User: The target is the small subunit of a gammaproteobacterial NAD(P)H nitrite reductase: MSTVKNWTDICNLGDLVDNSGVCALVNGEQVAIFKIKQRDETYYYAISNWDPIGKANVLYRGLIGSVADKTVVISPLFKQRYCLASGECLDDEQRQVNVFGVRVEGNKVQLALAS

The starting design is a 94-residue minibinder: GIYRIKEITLNLIDGGWVTIKNQDYKRPGLFKIGSPEDYDENGEPLSPEEIERHRKILEENIPKEVTVKEAKKIAKKNGFEIKSIEVKEEKVIQ

Folding the sequences together gives this model.
Amino acid sequence: MSTVKNWTDICNLGDLVDNSGVCALVNGEQVAIFKIKQRDETYYYAISNWDPIGKANVLYRGLIGSVADKTVVISPLFKQRYCLASGECLDDEQRQVNVFGVRVEGNKVQLALAS
Amino acid sequence: GIYRIKEITLNLIDGGWVTIKNQDYKRPGLFKIGSPEDYDENGEPLSPEEIERHRKILEENIPKEVTVKEAKKIAKKNGFEIKSIEVKEEKVIQ
Repeated sequence: MSTVKNWTDICNLGDLVDNSGVCALVNGEQVAIFKIKQRDETYYYAISNWDPIGKANVLYRGLIGSVADKTVVISPLFKQRYCLASGECLDDEQRQVNVFGVRVEGNKVQLALAS
Repeated sequence: GIYRIKEITLNLIDGGWVTIKNQDYKRPGLFKIGSPEDYDENGEPLSPEEIERHRKILEENIPKEVTVKEAKKIAKKNGFEIKSIEVKEEKVIQ
């Protein structure tokens, strides 16, 4: 029996900022949502806002970049790099952040949440 | 019209890139109290001392203004070796 995903409206598309993150509180959990616009392509990512190395809810304020074709956020506290697609920390193999499904439907940004 | 820098992309010697933008954020409607960084992993408020420590570190590491000068300071602080700099401007409506 598979888990049914529940797509929840979080904000309007216009609430997102190009190549930057915003933070939403969803079911008691902070989720950093990123809109990455590069070379006329747009990608959306959502990860936990909690930096497990820096011990703070700051990832939404991190710098956006790329390493070896992976799009990353760089934590403003200790400069750790987290892959936005996988949640893996590129600087510590034993650390990762939760990743959420995210999509845009019409003018709404939605997260995939377990029901 | 009048233009201001919207974002700066640093293309790095190693083939990667980093984008520098103004960090003004709107909070989506679900986050109604304080700043996200003022809470711990369980959603409990941090102590005043912890909040001040985080604020100081974030202030030092987050760009206050999007300029080529500030982007180069960030690159130096993070050890980025710049290959080229791309500047994207936007029209300012007065």

Where does it sit?

Model: The binder's second strand pairs with target I64 and S66. A long loop spreads across target V22, L25, W50 and Y60, while two helices approach target P76, L77 and K79. All structures and binding effects here are computed predictions, with no experimental measurement behind them. Each variant is compared with the template, the best design so far.

User: What does W17R/Y25P/K26E do?

Model: Strand residue W17 lies against target I36, Q38 and I64 through S66. In the loop, Y25 hydrogen-bonds to target S20, and K26 has no stable partner. The variant is expected to hurt greatly. R17 keeps only the backbone pairing, P25 grazes target R61, and E26 stays free. Losing the broad tryptophan surface probably contributes.

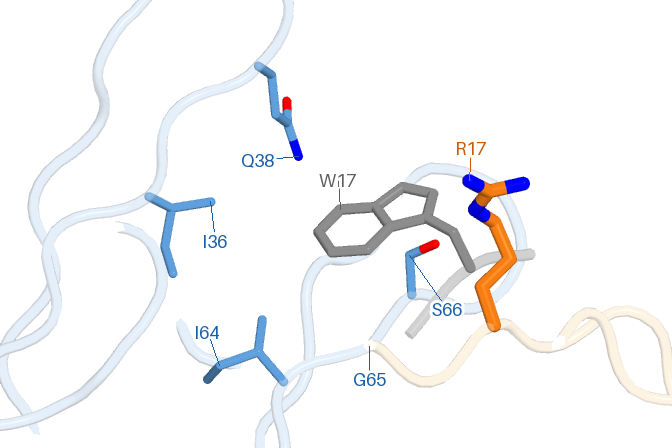
W17R beside target I36, Q38 and I64 through S66, with the old side chain gray, the new orange and target residues blue. Throughout, dashed lines are the polar contacts of just the one model drawn; the text goes by what most predictions agree on, which may be fewer bonds.

User: And K26Y/D40V?

Model: K26 is unengaged, while the loop backbone at D40 hydrogen-bonds to target N57. This pair is expected to hurt. The binder shifts, that bond disappears, and both new residues only brush the target. Branched valine may favor a different loop shape.

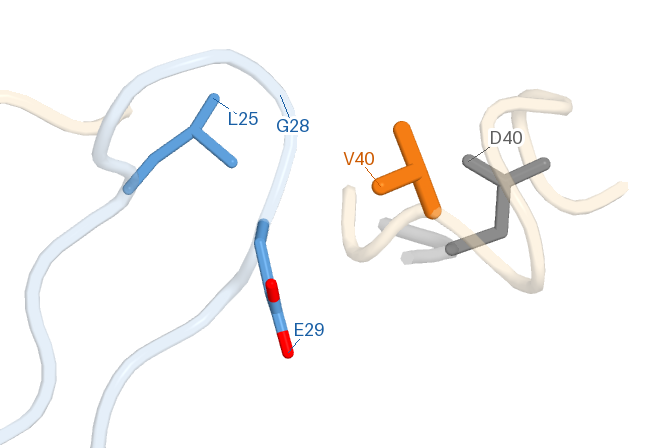
D40V near target L25, G28 and E29, with the old binder overlaid on the new pose.

User: What about W17S/T19N/N61D?

Model: Near W17 and its broad contact, T19 pairs with the backbone of target I64. N61, in the first helix, touches and hydrogen-bonds to target P76. These mutations are expected to hurt badly. Strand pairing survives and D61 forms a salt bridge with target K79, but the tryptophan packing is gone. Polar contacts seem a poor replacement for it.

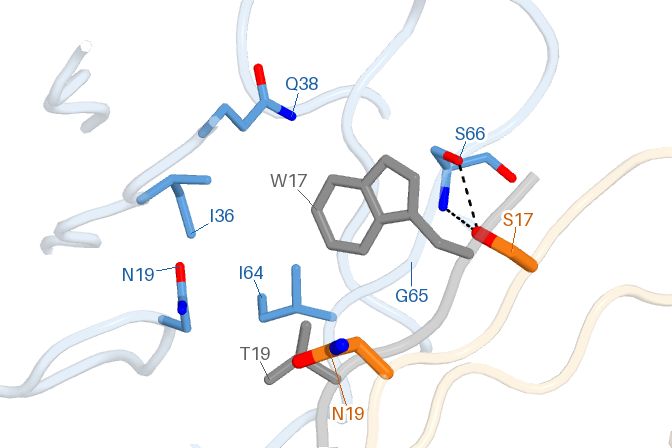
W17S and T19N with target N19, I36, Q38 and I64 through S66.

User: How does E37Y/N78E fare?

Model: Loop residue E37 hydrogen-bonds to target Y60 and salt-bridges to target R61. N78, in the second helix, rests against target K79. The changes are expected to hurt substantially. Y37 lies against target Y60 and E78 gains a salt bridge to target K79, but binder D40 and N61 lose hydrogen bonds. That wider disturbance may outweigh the gains.

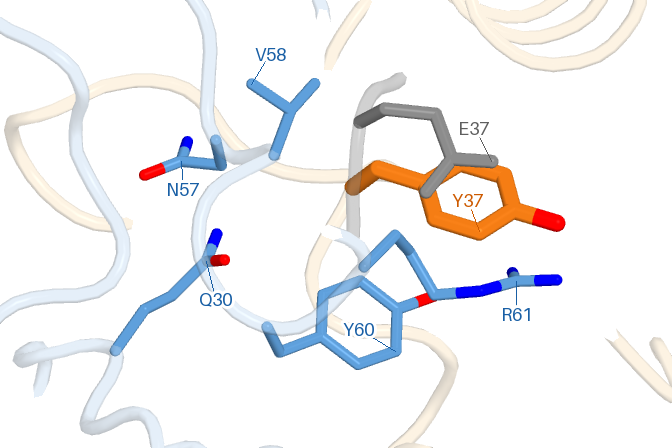
E37Y among target N57, V58, Y60 and R61.

User: What happens with P28V/K77Y?

Model: Loop residue P28 contacts target V22, and K77, in the second helix, grazes target K79. Little change is expected. V28 reaches target C11, V22 and A24 and pairs with the backbone of C23, while Y77 remains peripheral. Losses elsewhere may offset these additions.

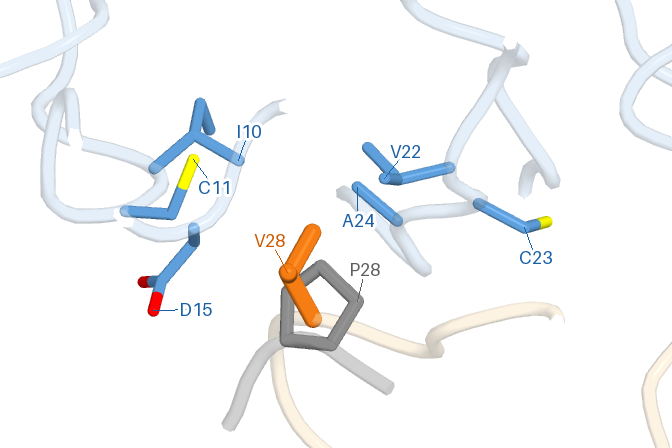
P28V beside target C11, V22, C23 and A24.

User: And V18L/I20L/I74F?

Model: Strand residue V18 sits against target L63, which binder I20 and I74 only skim. The combination is expected to hurt. F74 reaches target L63 from the second helix, but L18 loosens, L20 disengages and binder F80 leaves target I74. All three remain hydrophobic, so shape is the likelier problem.

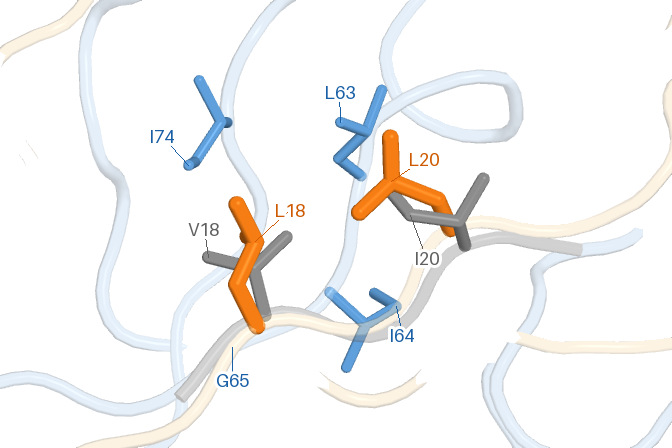
V18L and I20L near target L63, I64, G65 and I74.

User: What does K21A/L58F change?

Model: Loop residue K21 touches target D18 through S20, and L58, in the first helix, meets target V58 and P76. The expected effect is neutral. A21 keeps only faint contact, while F58 adds target L77. The changes may cancel, or neither may matter much.

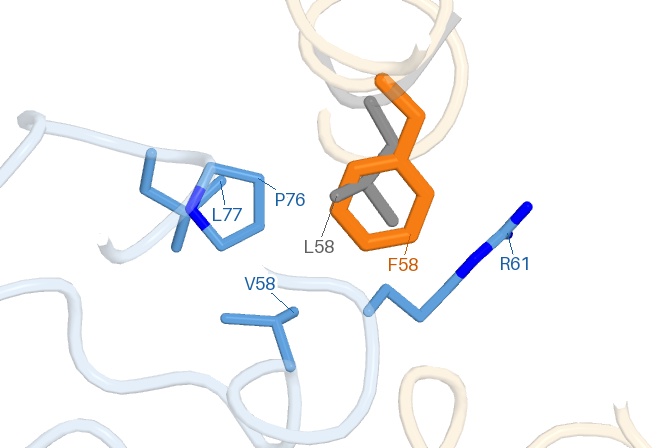
L58F with target V58, R61, P76 and L77.

User: How about V18M/I20D/H54D?

Model: V18 and, faintly, I20 touch target L63, while first-helix H54 meets target A56. This variant is expected to hurt severely. No reliable bound arrangement emerges, so contacts cannot explain it. Putting a charge at hydrophobic position 20 might destabilize the binder's fold.

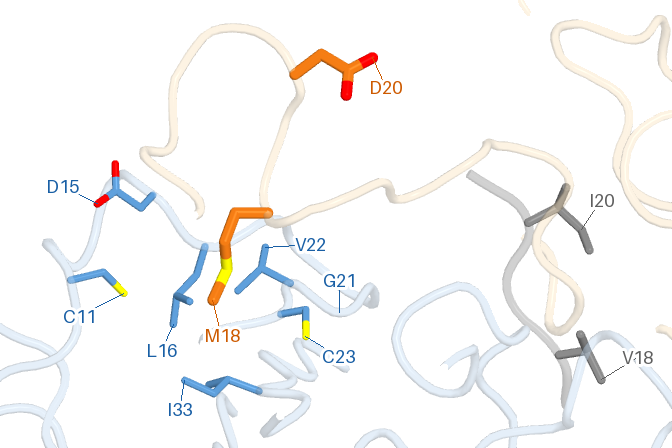
V18M and I20D overlaid on the earlier pose, with target C11, D15, V22 and C23.

User: And W17R/F31Y/P36A?

Model: W17 covers the patch around target I64. In the loop, F31 meets target L25 and Q30, and P36 meets target C23 and Y60. Together the mutations are expected to hurt. The binder moves, R17 retains only backbone pairing, Y31 turns to target V22, and A36 detaches. Reduced packing in both regions is a plausible cause.

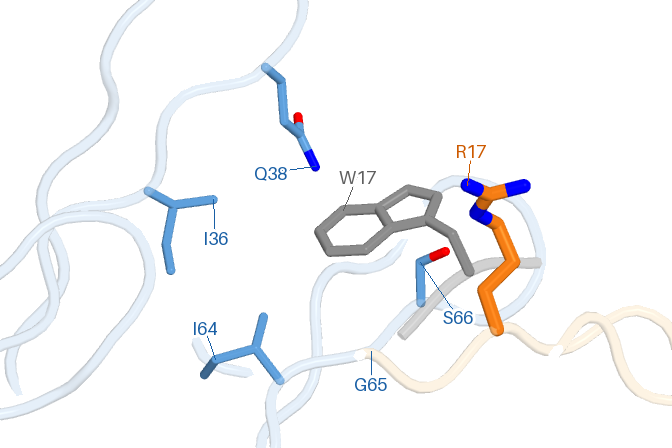
W17R against target I36, Q38 and I64 through S66.

User: What about T19L/K26H?

Model: T19 offers only its backbone bond to target I64, and K26 has no lasting contact. This pair is expected to help, and it becomes the template. L19 keeps that bond and adds packing against target N19, although binder W17 loses two hydrogen bonds to target S66. H26 stays free, so leucine's larger nonpolar surface is the likelier contributor, though it is not isolated.

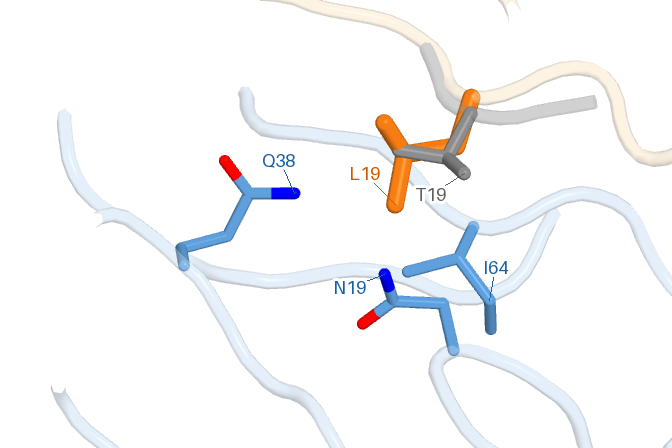
T19L beside target N19, Q38 and I64.

User: What does L30V/E41M do?

Model: Both sit in the loop, L30 against target C11, D15, V22 and A24, and E41 against target W50. Predicted binding stays about level. V30 holds the same patch and adds target C23, while M41 still meets W50. A smaller hydrophobic residue apparently suffices at 30.

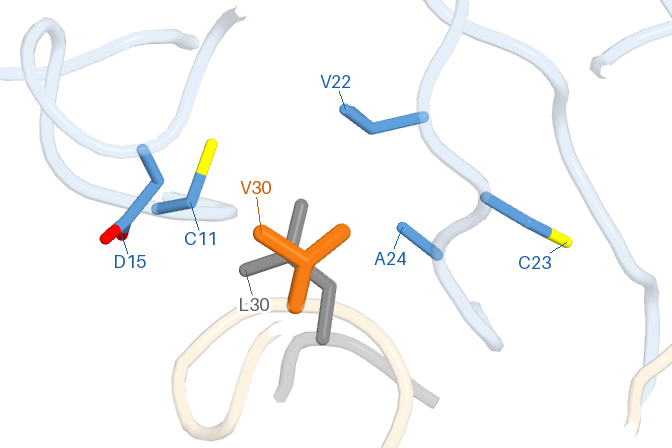
L30V among target C11, D15 and V22 through A24.

User: And G16N/E37Y/L58I?

Model: Strand residue G16 skims target S66, E37 bonds to target Y60 and R61, and L58 touches target V58 and P76. The set is expected to hurt. N16 gains contacts with target S66 through A68, but Y37 sits loosely and I58 swaps its partners for target R61. Those two changes may cost more than the strand gains.

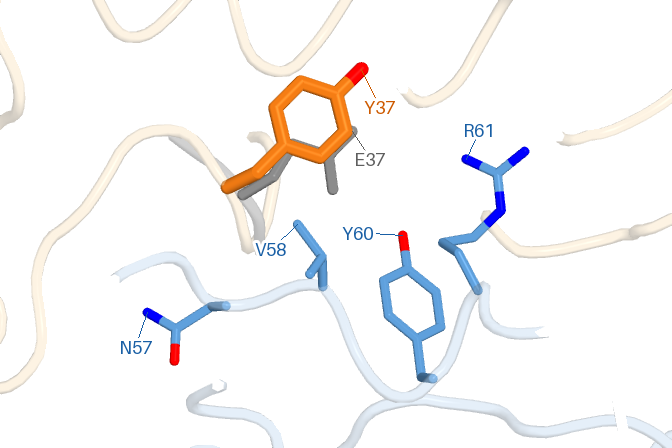
E37Y near target N57, V58, Y60 and R61.

User: How does F31W/E41F compare?

Model: F31 lies against target C23, L25 and Q30, and E41 against target W50. The pair is expected neither to help nor to hurt. F41 keeps its partner while W31 loses steady contact, suggesting that the packing at 31 is dispensable or compensated elsewhere.

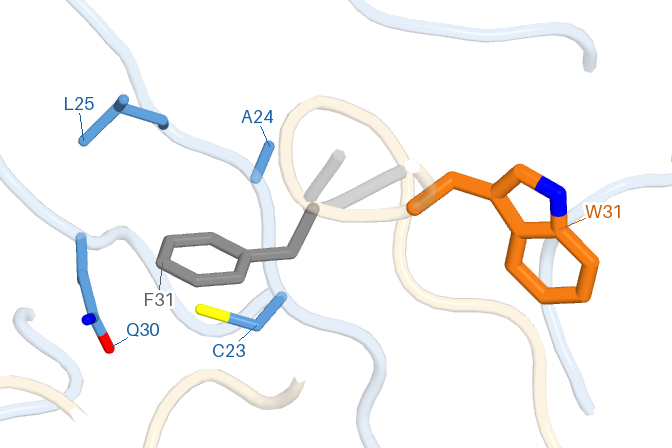
F31W with target C23, A24, L25 and Q30.

User: What about F31Y/N61L?

Model: F31 occupies that same patch, and N61 hydrogen-bonds to target K79 and the backbone of P76. This variant is expected to hurt. Y31 moves to target I10 and A24, and L61 touches target L63 and P76. Leucine cannot make the amide's hydrogen bonds, which may account for part of the decline.

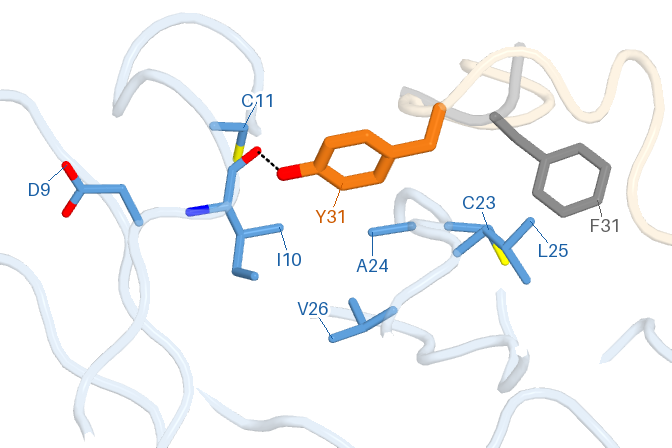
F31Y beside target I10, C23, A24 and L25.

User: And Q23I/E37L/N78F?

Model: Loop residue Q23 is unengaged, E37 bonds to target Y60 and R61, and N78 touches only target K79. The trio is expected to help and is carried into the template. F78 spans target L63, I74 and K79, and binder F80 also reaches L63. I23 and L37 make only glancing contact. Aromatic cover of this nonpolar patch probably contributes, and the salt bridge at 37 appears expendable here.

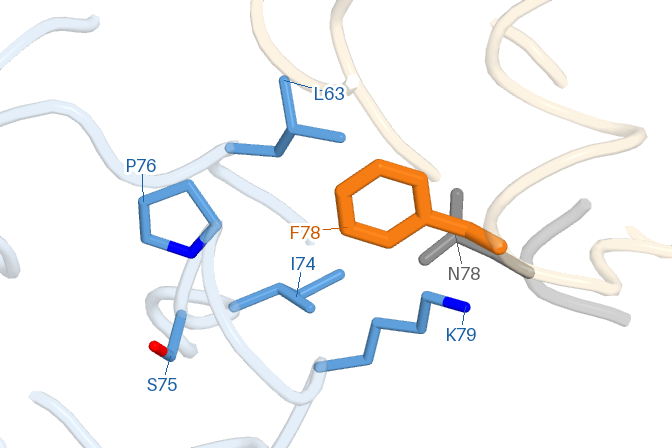
N78F against target L63, I74, P76 and K79.

User: What does I23S/E41D/H54I do?

Model: I23 grazes target R61, E41 meets target W50, and H54 meets target A56. No real difference is expected. Each replacement keeps the same partner, which suggests tolerant positions.

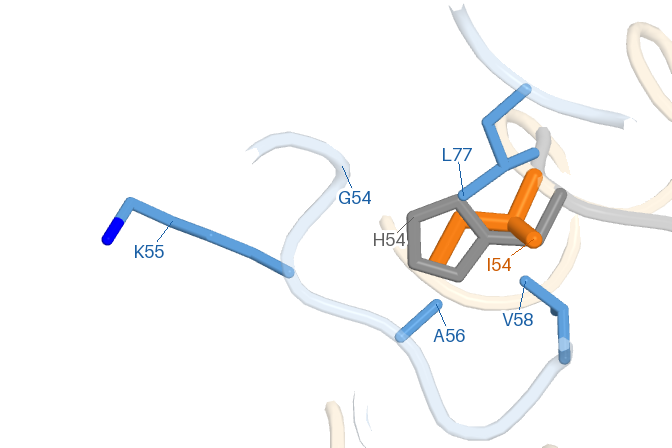
H54I near target K55, A56, V58 and L77.

User: And L19T/L30K?

Model: L19 touches target N19 and pairs with target I64, while L30 rests on target C11, D15 and V22. These mutations are expected to hurt sharply. T19 keeps the pairing but loses the packing, K30 disengages, and neighboring binder F31 leaves target L25 and Q30. Charged lysine may suit this largely nonpolar patch poorly, though its effect cannot be separated from the reversion at 19.

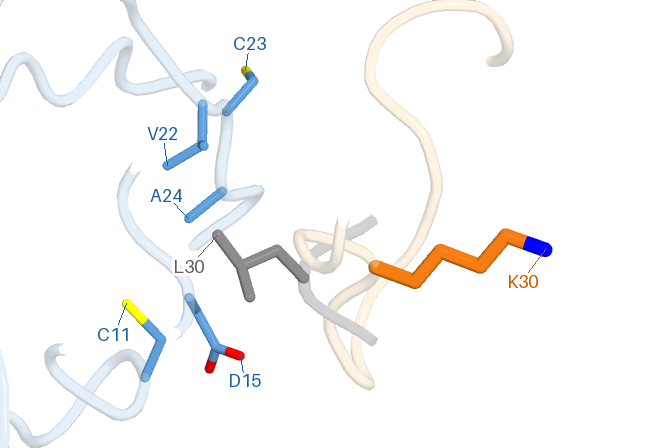
L30K with target C11, D15 and V22 through A24.

User: Which design comes out best?

Model: The one carrying T19L/Q23I/K26H/E37L/N78F, which is predicted to bind far better than the start: GIYRIKEITLNLIDGGWVLIKNIDYHRPGLFKIGSPLDYDENGEPLSPEEIERHRKILEENIPKEVTVKEAKKIAKKFGFEIKSIEVKEEKVIQ

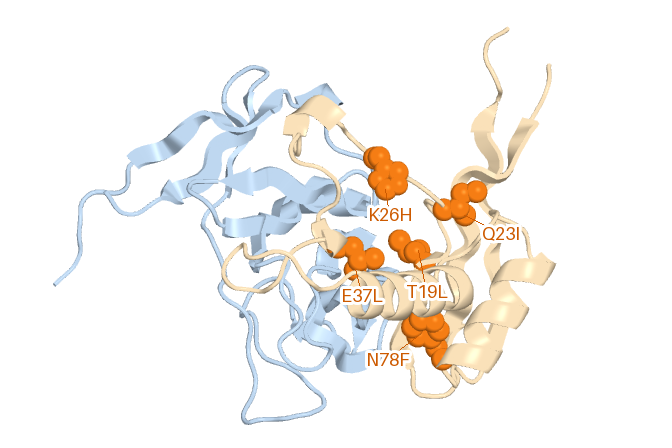
The final complex, with the target pale blue, the binder pale orange and the mutated side chains as orange spheres.

User: What does this target want from a binder?

Model: The predictions favor a strand paired with target I64 and S66, carrying tryptophan at binder position 17, valine at 18 and leucine at 19. They also favor phenylalanines at 78 and 80 over target L63 and I74, leucine or valine at 30, proline at 36, leucine or phenylalanine at 58, and hydrogen bonds from N61 and the backbone of D40. Binder positions 23, 41 and 54 look permissive.

They disfavor small or charged replacements for W17, charge at 20 or 30, and tyrosine at 31 or 37. Because the mutations come in groups, each preference is an inference. Overall, the modeled gains accompany added nonpolar packing, while new salt bridges do not rescue variants that lose established contacts.